Designing a minibinder for a TfoX N-terminal domain-containing protein

The target was a TfoX N-terminal domain-containing protein from Actinomycetes.

Target sequence: MPRGTAGRDAPGMTYDRELADRVRAALSAEPGVTEKAMFGGLAFLVDGSLAVAASGKGGLMVRCDPARADELTAADGVARMVMRGKEMDGWLRVTDDVVDDEDALRRWVAVGRDVARQKDPLAPHRSHARGGPLRGGRSITSP

Starting binder: MSDRERREAVRAIARKFRAFGRPEYARELERLVSLGLSDEQKDEIIRFAALFLMDIIERAEEAAQ

Predicted starting complex, target first:
Amino acid sequence: MPRGTAGRDAPGMTYDRELADRVRAALSAEPGVTEKAMFGGLAFLVDGSLAVAASGKGGLMVRCDPARADELTAADGVARMVMRGKEMDGWLRVTDDVVDDEDALRRWVAVGRDVARQKDPLAPHRSHARGGPLRGGRSITSP
Amino acid sequence: MSDRERREAVRAIARKFRAFGRPEYARELERLVSLGLSDEQKDEIIRFAALFLMDIIERAEEAAQ
Repeated sequence: MPRGTAGRDAPGMTYDRELADRVRAALSAEPGVTEKAMFGGLAFLVDGSLAVAASGKGGLMVRCDPARADELTAADGVARMVMRGKEMDGWLRVTDDVVDDEDALRRWVAVGRDVARQKDPLAPHRSHARGGPLRGGRSITSP
Repeated sequence: MSDRERREAVRAIARKFRAFGRPEYARELERLVSLGLSDEQKDEIIRFAALFLMDIIERAEEAAQ
């Protein structure tokens, strides 16, 4: 009985667990990330809003600004998802071939993250407190 | 959305879950929206169901070739 990968609908899971693990790792330093598993898929939310999702063998589902869809789908392996209502427009499918590259995965995850943060009344996140060595106070007093 | 619109959406999505071989997801949706949740919570659940329904339809079409 071959066991290399799950069958088409392995008991107890229907989404791509390996992809989900890689998305989780890509978001591991990001605050405000939650996950919800429903209806056979795993959605990643940022600040309570949908950002990306892993499901069957469809690659990565990525939320996008609809105004950028033409630009984003010009890339190979990226296509619009056609959803039921117009409110569901703004979702892309990014193929496994594309997200096999970890840098590409991180970039596409960031696309969905950024859209999710825009939909949420976020705390002022503008400062990009990434200055590290200049953390105010007297942090540079040590010779 | 109104309560009527919400009920119509749930029925439509649940019907498609069943038609594409996932009656358990239809029951999950129907159970979740019956739990006395807020309207916002129900709308969120319906949105998740619609999103993953599209993936299920695509997979079912691939399997039927």

All structures and outcomes here come from computed predictions, not from measurements.

Round 1. The binder swap F52Y was predicted to be harmless but no improvement, so the starting design stayed. On helix 3, F52 had rested against target F39, G41, A53, S55 and M61. Tyrosine gave up A53 and S55 and reached target G40, while binder L32 and F48 picked up nearby contacts. The gains and losses may have canceled out.

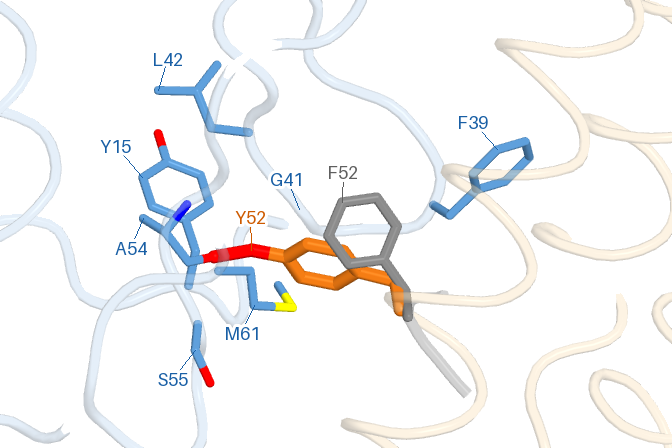
F52Y near target F39, G41, S55 and M61, with the old side chain gray, the new one orange and target residues blue. Throughout, dashed lines are the polar contacts of just the one model drawn; the discussion ignores those that don't recur across predictions.

Round 2. A49R, also on helix 3, was far inferior by the score. Alanine had sat directly against target F39, and with arginine the complex could not be modeled reliably. A long, charged side chain probably had no room where a methyl group had met the ring.

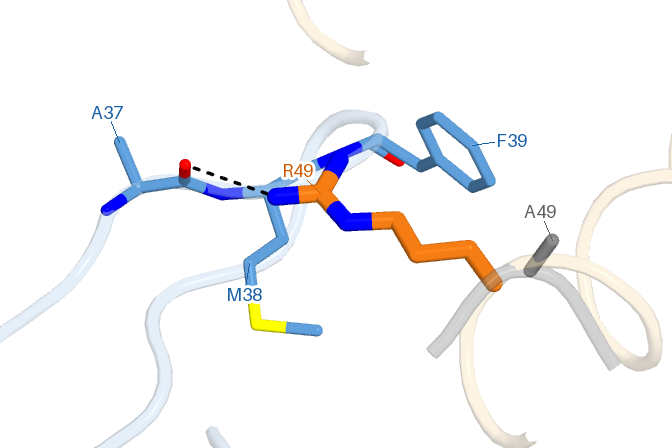
A49R beside target A37, M38 and F39.

Round 3. I45V/D55L was computed to be unfavorable. The shorter valine only grazed target F39, which isoleucine had pressed against. Leucine touched target S55 and M61 but could not make aspartate's hydrogen bond to S55. Either loss could have been responsible.

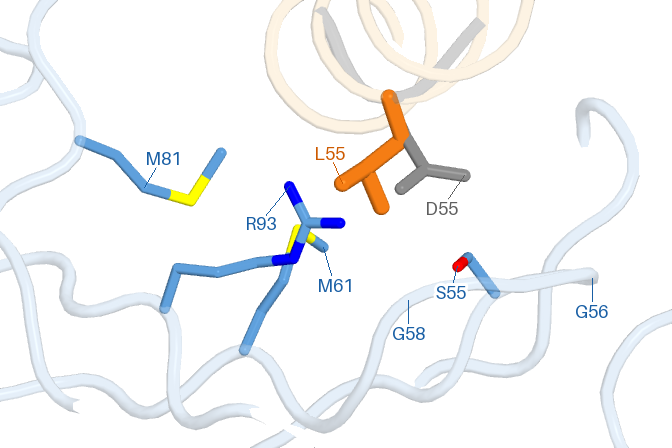
D55L with target S55, G56, M61 and R93.

Round 4. L32F/F48D was predicted to be harmful. Binder F48 had covered a hydrophobic patch of target M38, F39, L45 and L50, a poor setting for a charge. The variant docked differently, with D48 forming a salt bridge to target R93. On helix 2, position 32 went from brushing target M38 and F39 to lying against R84.

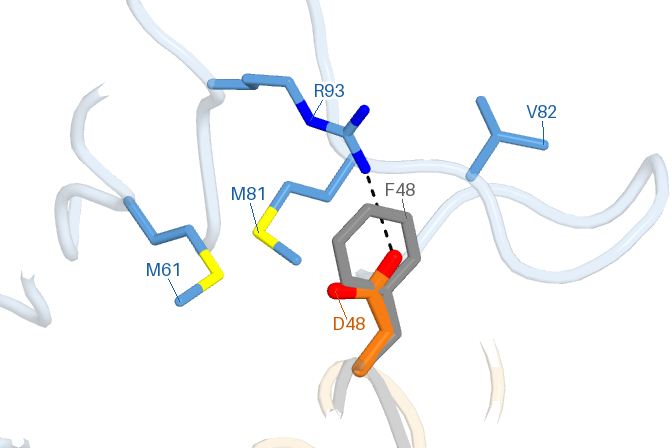
F48D near target M61, M81, V82 and R93, with the old binder laid onto the new pose.

Round 5. Y25I/E28F was computed to be strongly unfavorable. Both original helix 2 residues had held target F39, with Y25 also touching G40 and E28 hydrogen bonding to the F39 backbone. Neither new side chain could form such a bond, and no dependable binding arrangement emerged.

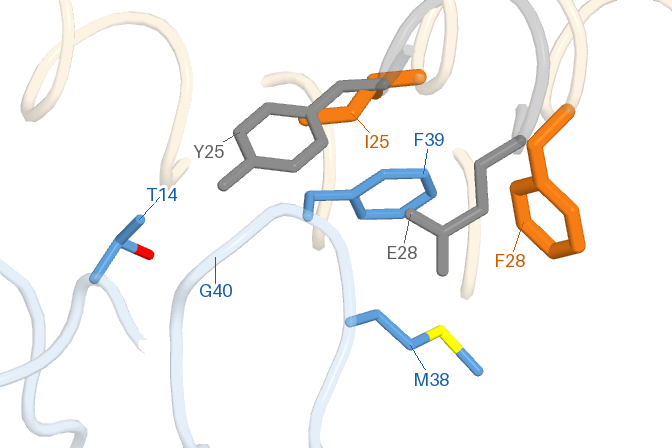
Y25I/E28F overlaid on the earlier pose, near target T14, M38, F39 and G40.

Round 6. E58D was superior by the score and became the best design so far. Glutamate and aspartate at this helix 3 position both formed a salt bridge with target R93. The shorter side chain may have held its charge more steadily, but the contacts alone did not explain the gain.

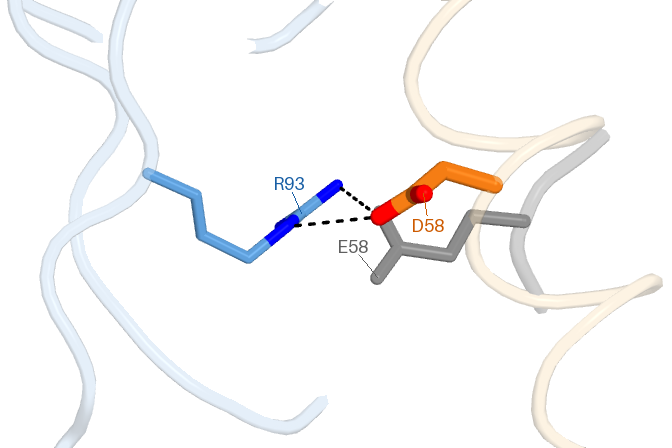
E58D and target R93, with the old binder laid onto the new pose.

Round 7. F17V/L51W, added to the E58D design, was predicted to be very harmful. F17 on helix 1 had touched target F39, and L51 on helix 3 had met target M61 and W91. The variant had no convincing placement, perhaps because valine left a gap, tryptophan crowded its neighbors, or both.

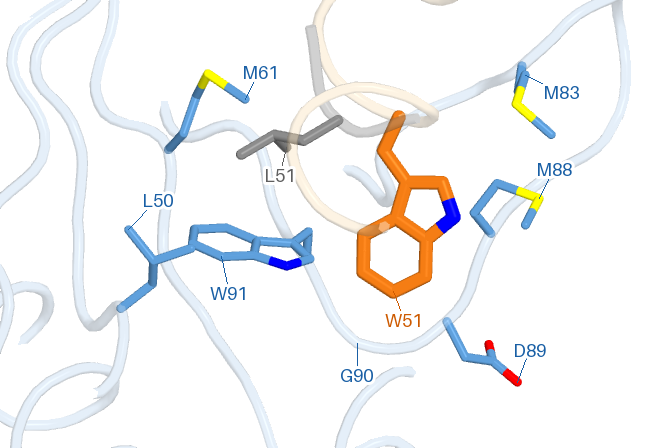
L51W among target L50, M61, M83, M88 and W91.

Round 8. Y25D/L51A was far inferior by the score. Position 25 kept target F39 but lost G40, and alanine touched target M81 instead of M61 and W91. The binder shifted, and its E28 exchanged the hydrogen bond to target F39 for a salt bridge with K36. That pairing, and another between binder E44 and target R63, apparently could not offset the losses.

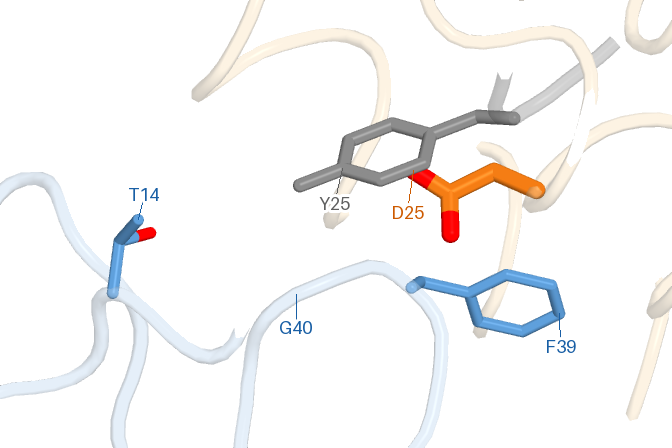
Y25D beside target T14, F39 and G40.

Round 9. E28N/A49R was computed to be highly unfavorable. Both original residues had contacted target F39, and the variant could not be placed with confidence. Since A49R alone had done the same in round 2, arginine was a likely cause, leaving the effect of asparagine unknown.

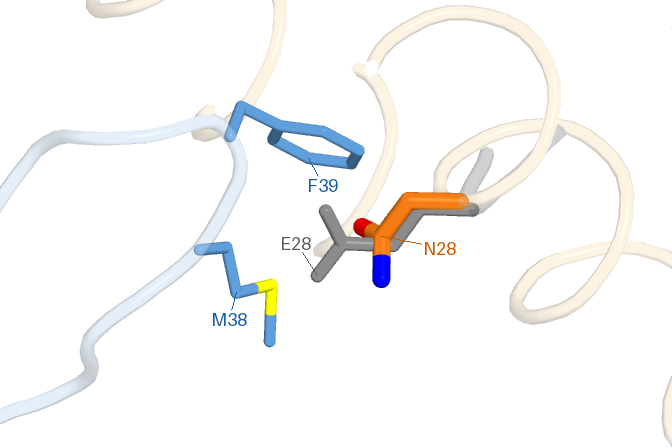
E28N overlaid on the earlier pose, beside target M38 and F39.

Round 10. E44D/F48Q was inferior by the score. On helix 3, D44 preserved the salt bridge to target K36. Q48 still reached target K36 and L50 but let go of M38, F39 and L45, suggesting that a polar amide was a poor substitute for the ring on this greasy surface.

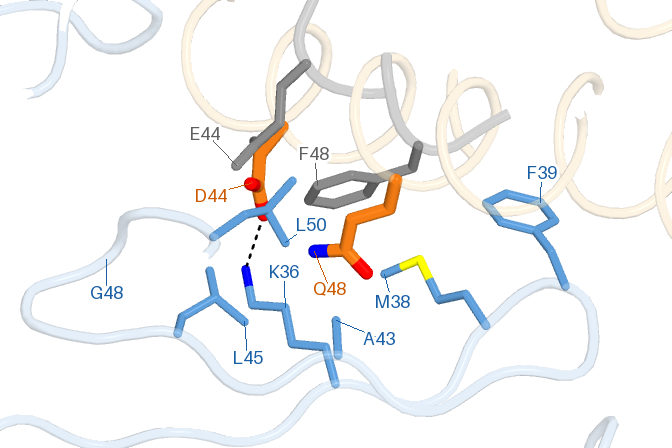
E44D/F48Q with target K36, M38, F39, L45 and L50.

Round 11. F48Q/L51A was predicted to be severely harmful. It removed both the ring beside target M38 and F39 and the leucine against target M61 and W91, and no reliable complex remained. The drop exceeded that of round 10, which shared F48Q, hinting that leucine's bulk mattered too.

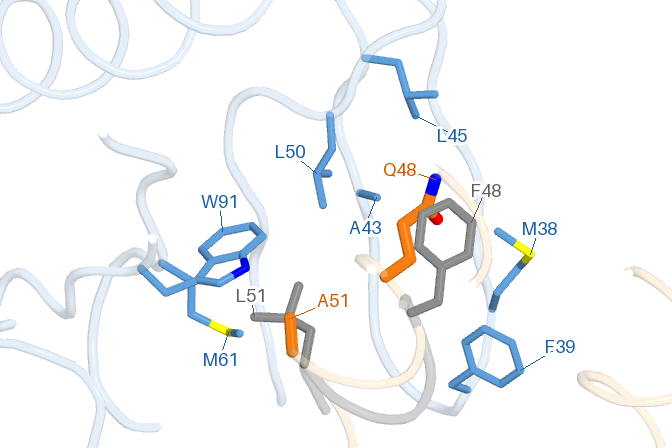
F48Q/L51A with target M38, F39, L50, M61 and W91.

Round 12. M54I was computed to be unfavorable. Isoleucine kept this helix 3 position's contacts with target M81, M83 and M88 and added V82, while binder D55, D58 and E62 all reached target K57. These contacts did not explain the decline: touching more of the target was no guarantee of a better prediction.

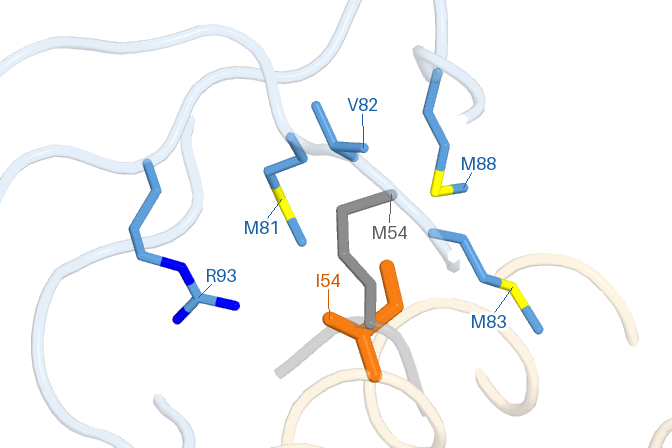
M54I near target M81, V82, M83 and M88.

Round 13. F52S/M54P was predicted to be helpful and joined E58D in the best design so far. F52 had lain across target F39, G41, L42, A43, A53 and M61, whereas serine only skimmed M38 and F39. Proline kept target M83 but lost M81 and M88. The binder shifted: its E44 gained a hydrogen bond to the target L50 backbone and a salt bridge with R63, and its F48 left target K36 and L45 and reached G41. Removing a ring and putting proline in a helix are usually costly, but here they may have let helix 3 settle differently. Neither swap was tested alone.

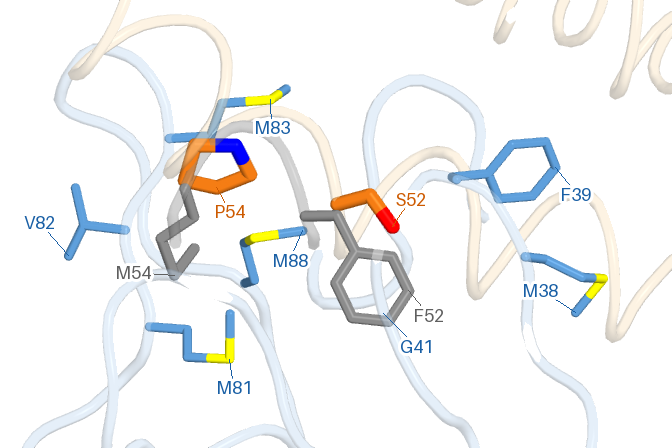
F52S/M54P with target M38, F39, G41, M81, M83 and M88.

Round 14. I13W/L29E was far inferior to that design by the score. I13 on helix 1 had made no consistent target contact, while L29 on helix 2 had leaned on target F39. No trustworthy pose was found. A charge beside that ring, or tryptophan disturbing the binder's own fold, could have been the reason.

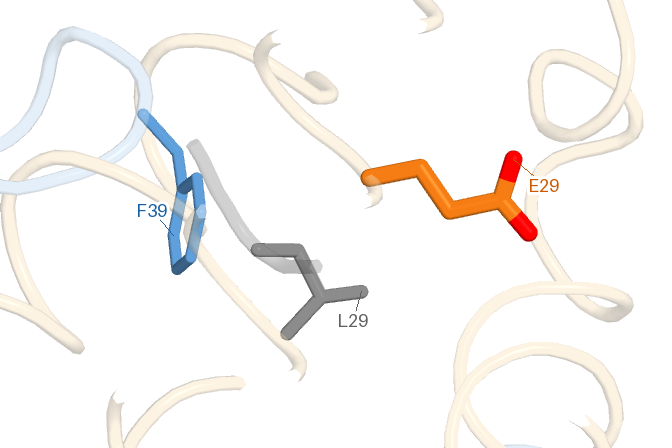
L29E overlaid on the earlier pose, next to target F39.

Round 15. E28F was predicted to be harmful. Phenylalanine lay against target M38 and F39 but gave up glutamate's hydrogen bond to the F39 backbone. Binder L32 also lost target M38, and binder L51 lost M88. The polar bond seemed to be worth more here than added hydrophobic surface.

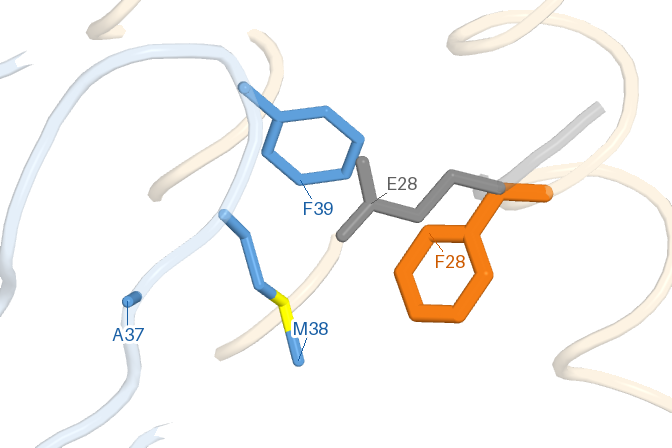
E28F beside target A37, M38 and F39.

Round 16. E44D/L51A was computed to be strongly unfavorable. Aspartate retained the salt bridge with target R63 but lost S49 and L50, including the backbone hydrogen bond. Alanine kept target M81 but lost M88 and W91, and the binder moved. Both side chains may have been too short, though their effects could not be separated.

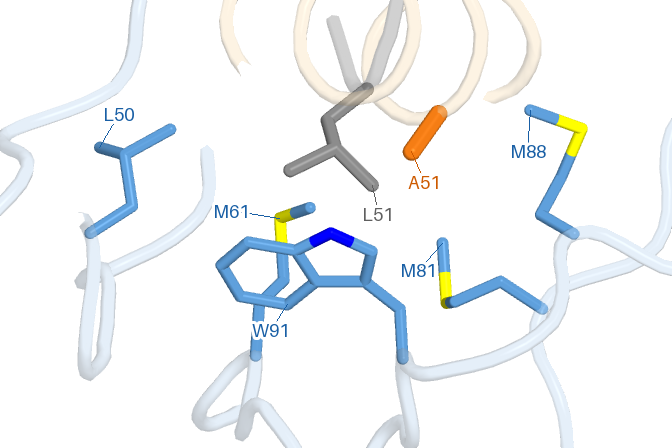
L51A among target L50, M61, M81, M88 and W91.

Round 17. Y25D/F48V was predicted to be very harmful. D25 lost target G40, and V48 stayed on the hydrophobic patch without reaching target G41 or A53. Binder E28 also lost its hydrogen bond to target F39, and binder E44 its salt bridge to R63. The smaller side chains plausibly loosened the fit around this target loop.

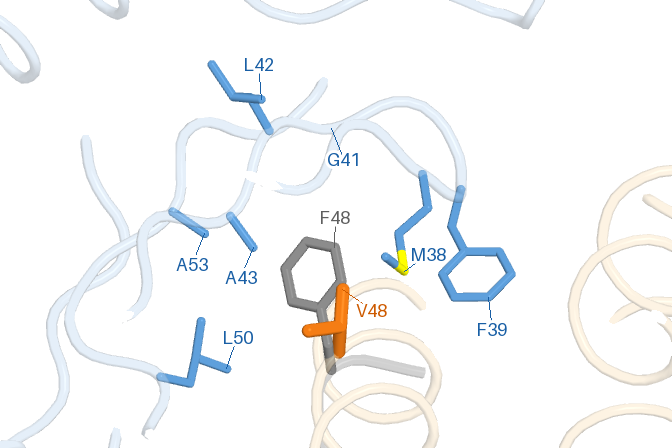
F48V with target M38, F39, G41, A43, L50 and A53.

Round 18. R47A/F48L was inferior by the score. Alanine on helix 3 removed a positive charge near target R63 and traded target L50 for M61, while leucine kept only target F39 and A43 of the ring's partners. The binder shifted, bringing helix 1 against target M83 and R84 but breaking the hydrogen bond from binder E28. Any relief of repulsion was apparently outweighed.

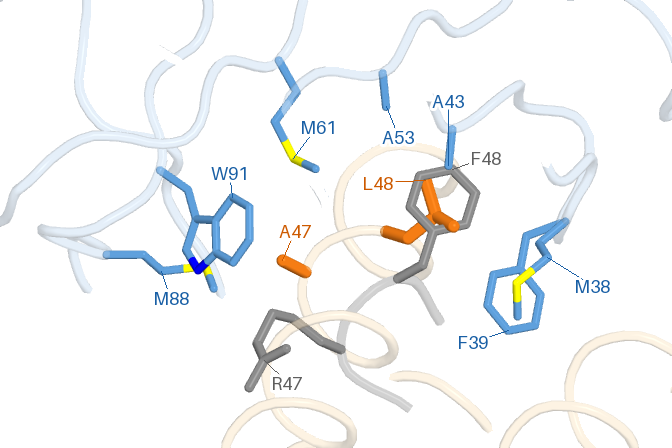
R47A/F48L with target M38, F39, A43, M61 and W91.

Round 19. Y25D alone was computed to be highly unfavorable. Aspartate made its own hydrogen bond to the target F39 backbone but lost G40. As the pose shifted, binder E28 lost its bond to that backbone, and binder L32 and I45 left target M38. Tyrosine's broad ring probably helped seat the loop, and its loss may account for much of rounds 8 and 17.

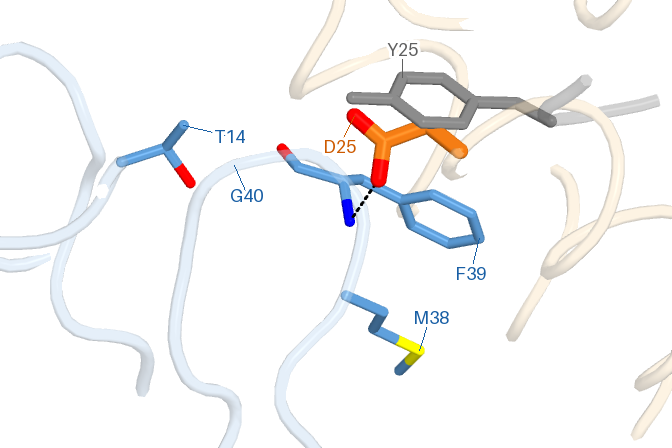
Y25D near target T14, M38, F39 and G40.

The best design overall came from round 13 and carried F52S/M54P/E58D. It was far superior to the start by the score, with a confidently predicted interface.

Final binder: MSDRERREAVRAIARKFRAFGRPEYARELERLVSLGLSDEQKDEIIRFAALSLPDIIDRAEEAAQ

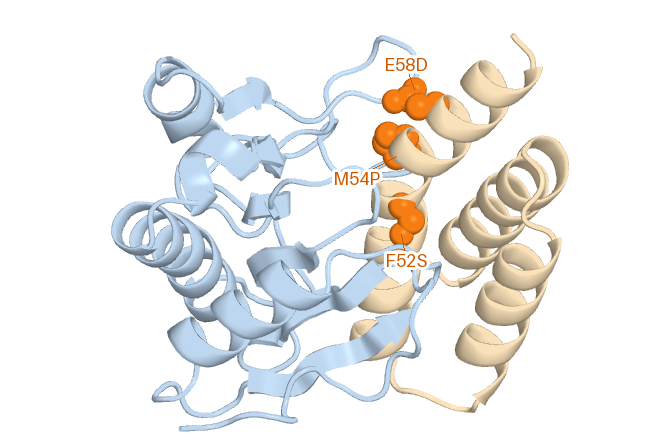
The final complex, with the target pale blue, the binder pale orange and side chains that differ from the start as orange spheres.

Above all, the predictions favored a snug hydrophobic pocket around target F39, built from binder F17, Y25, L29, I45, F48 and A49. Single swaps gave the clearest evidence, favoring tyrosine over aspartate at 25, small alanine over arginine at 49, and a hydrogen-bonding glutamate over phenylalanine at neighboring 28. Paired swaps suggested keeping phenylalanine at 48 and a medium-sized leucine at 51, which faced target M81, M88 and W91.

Around this core, the favored design made polar contacts. Binder E44 reached target R63 and the L50 backbone, binder D55 engaged target S55 and R93, and binder D58 ended up paired with target K57. Binder position 52 did not need a ring, at least when serine there came with proline at 54, against target M83. The predictions argued against putting charges into the pocket, trimming its large side chains, or trading a backbone hydrogen bond for extra hydrophobic contact.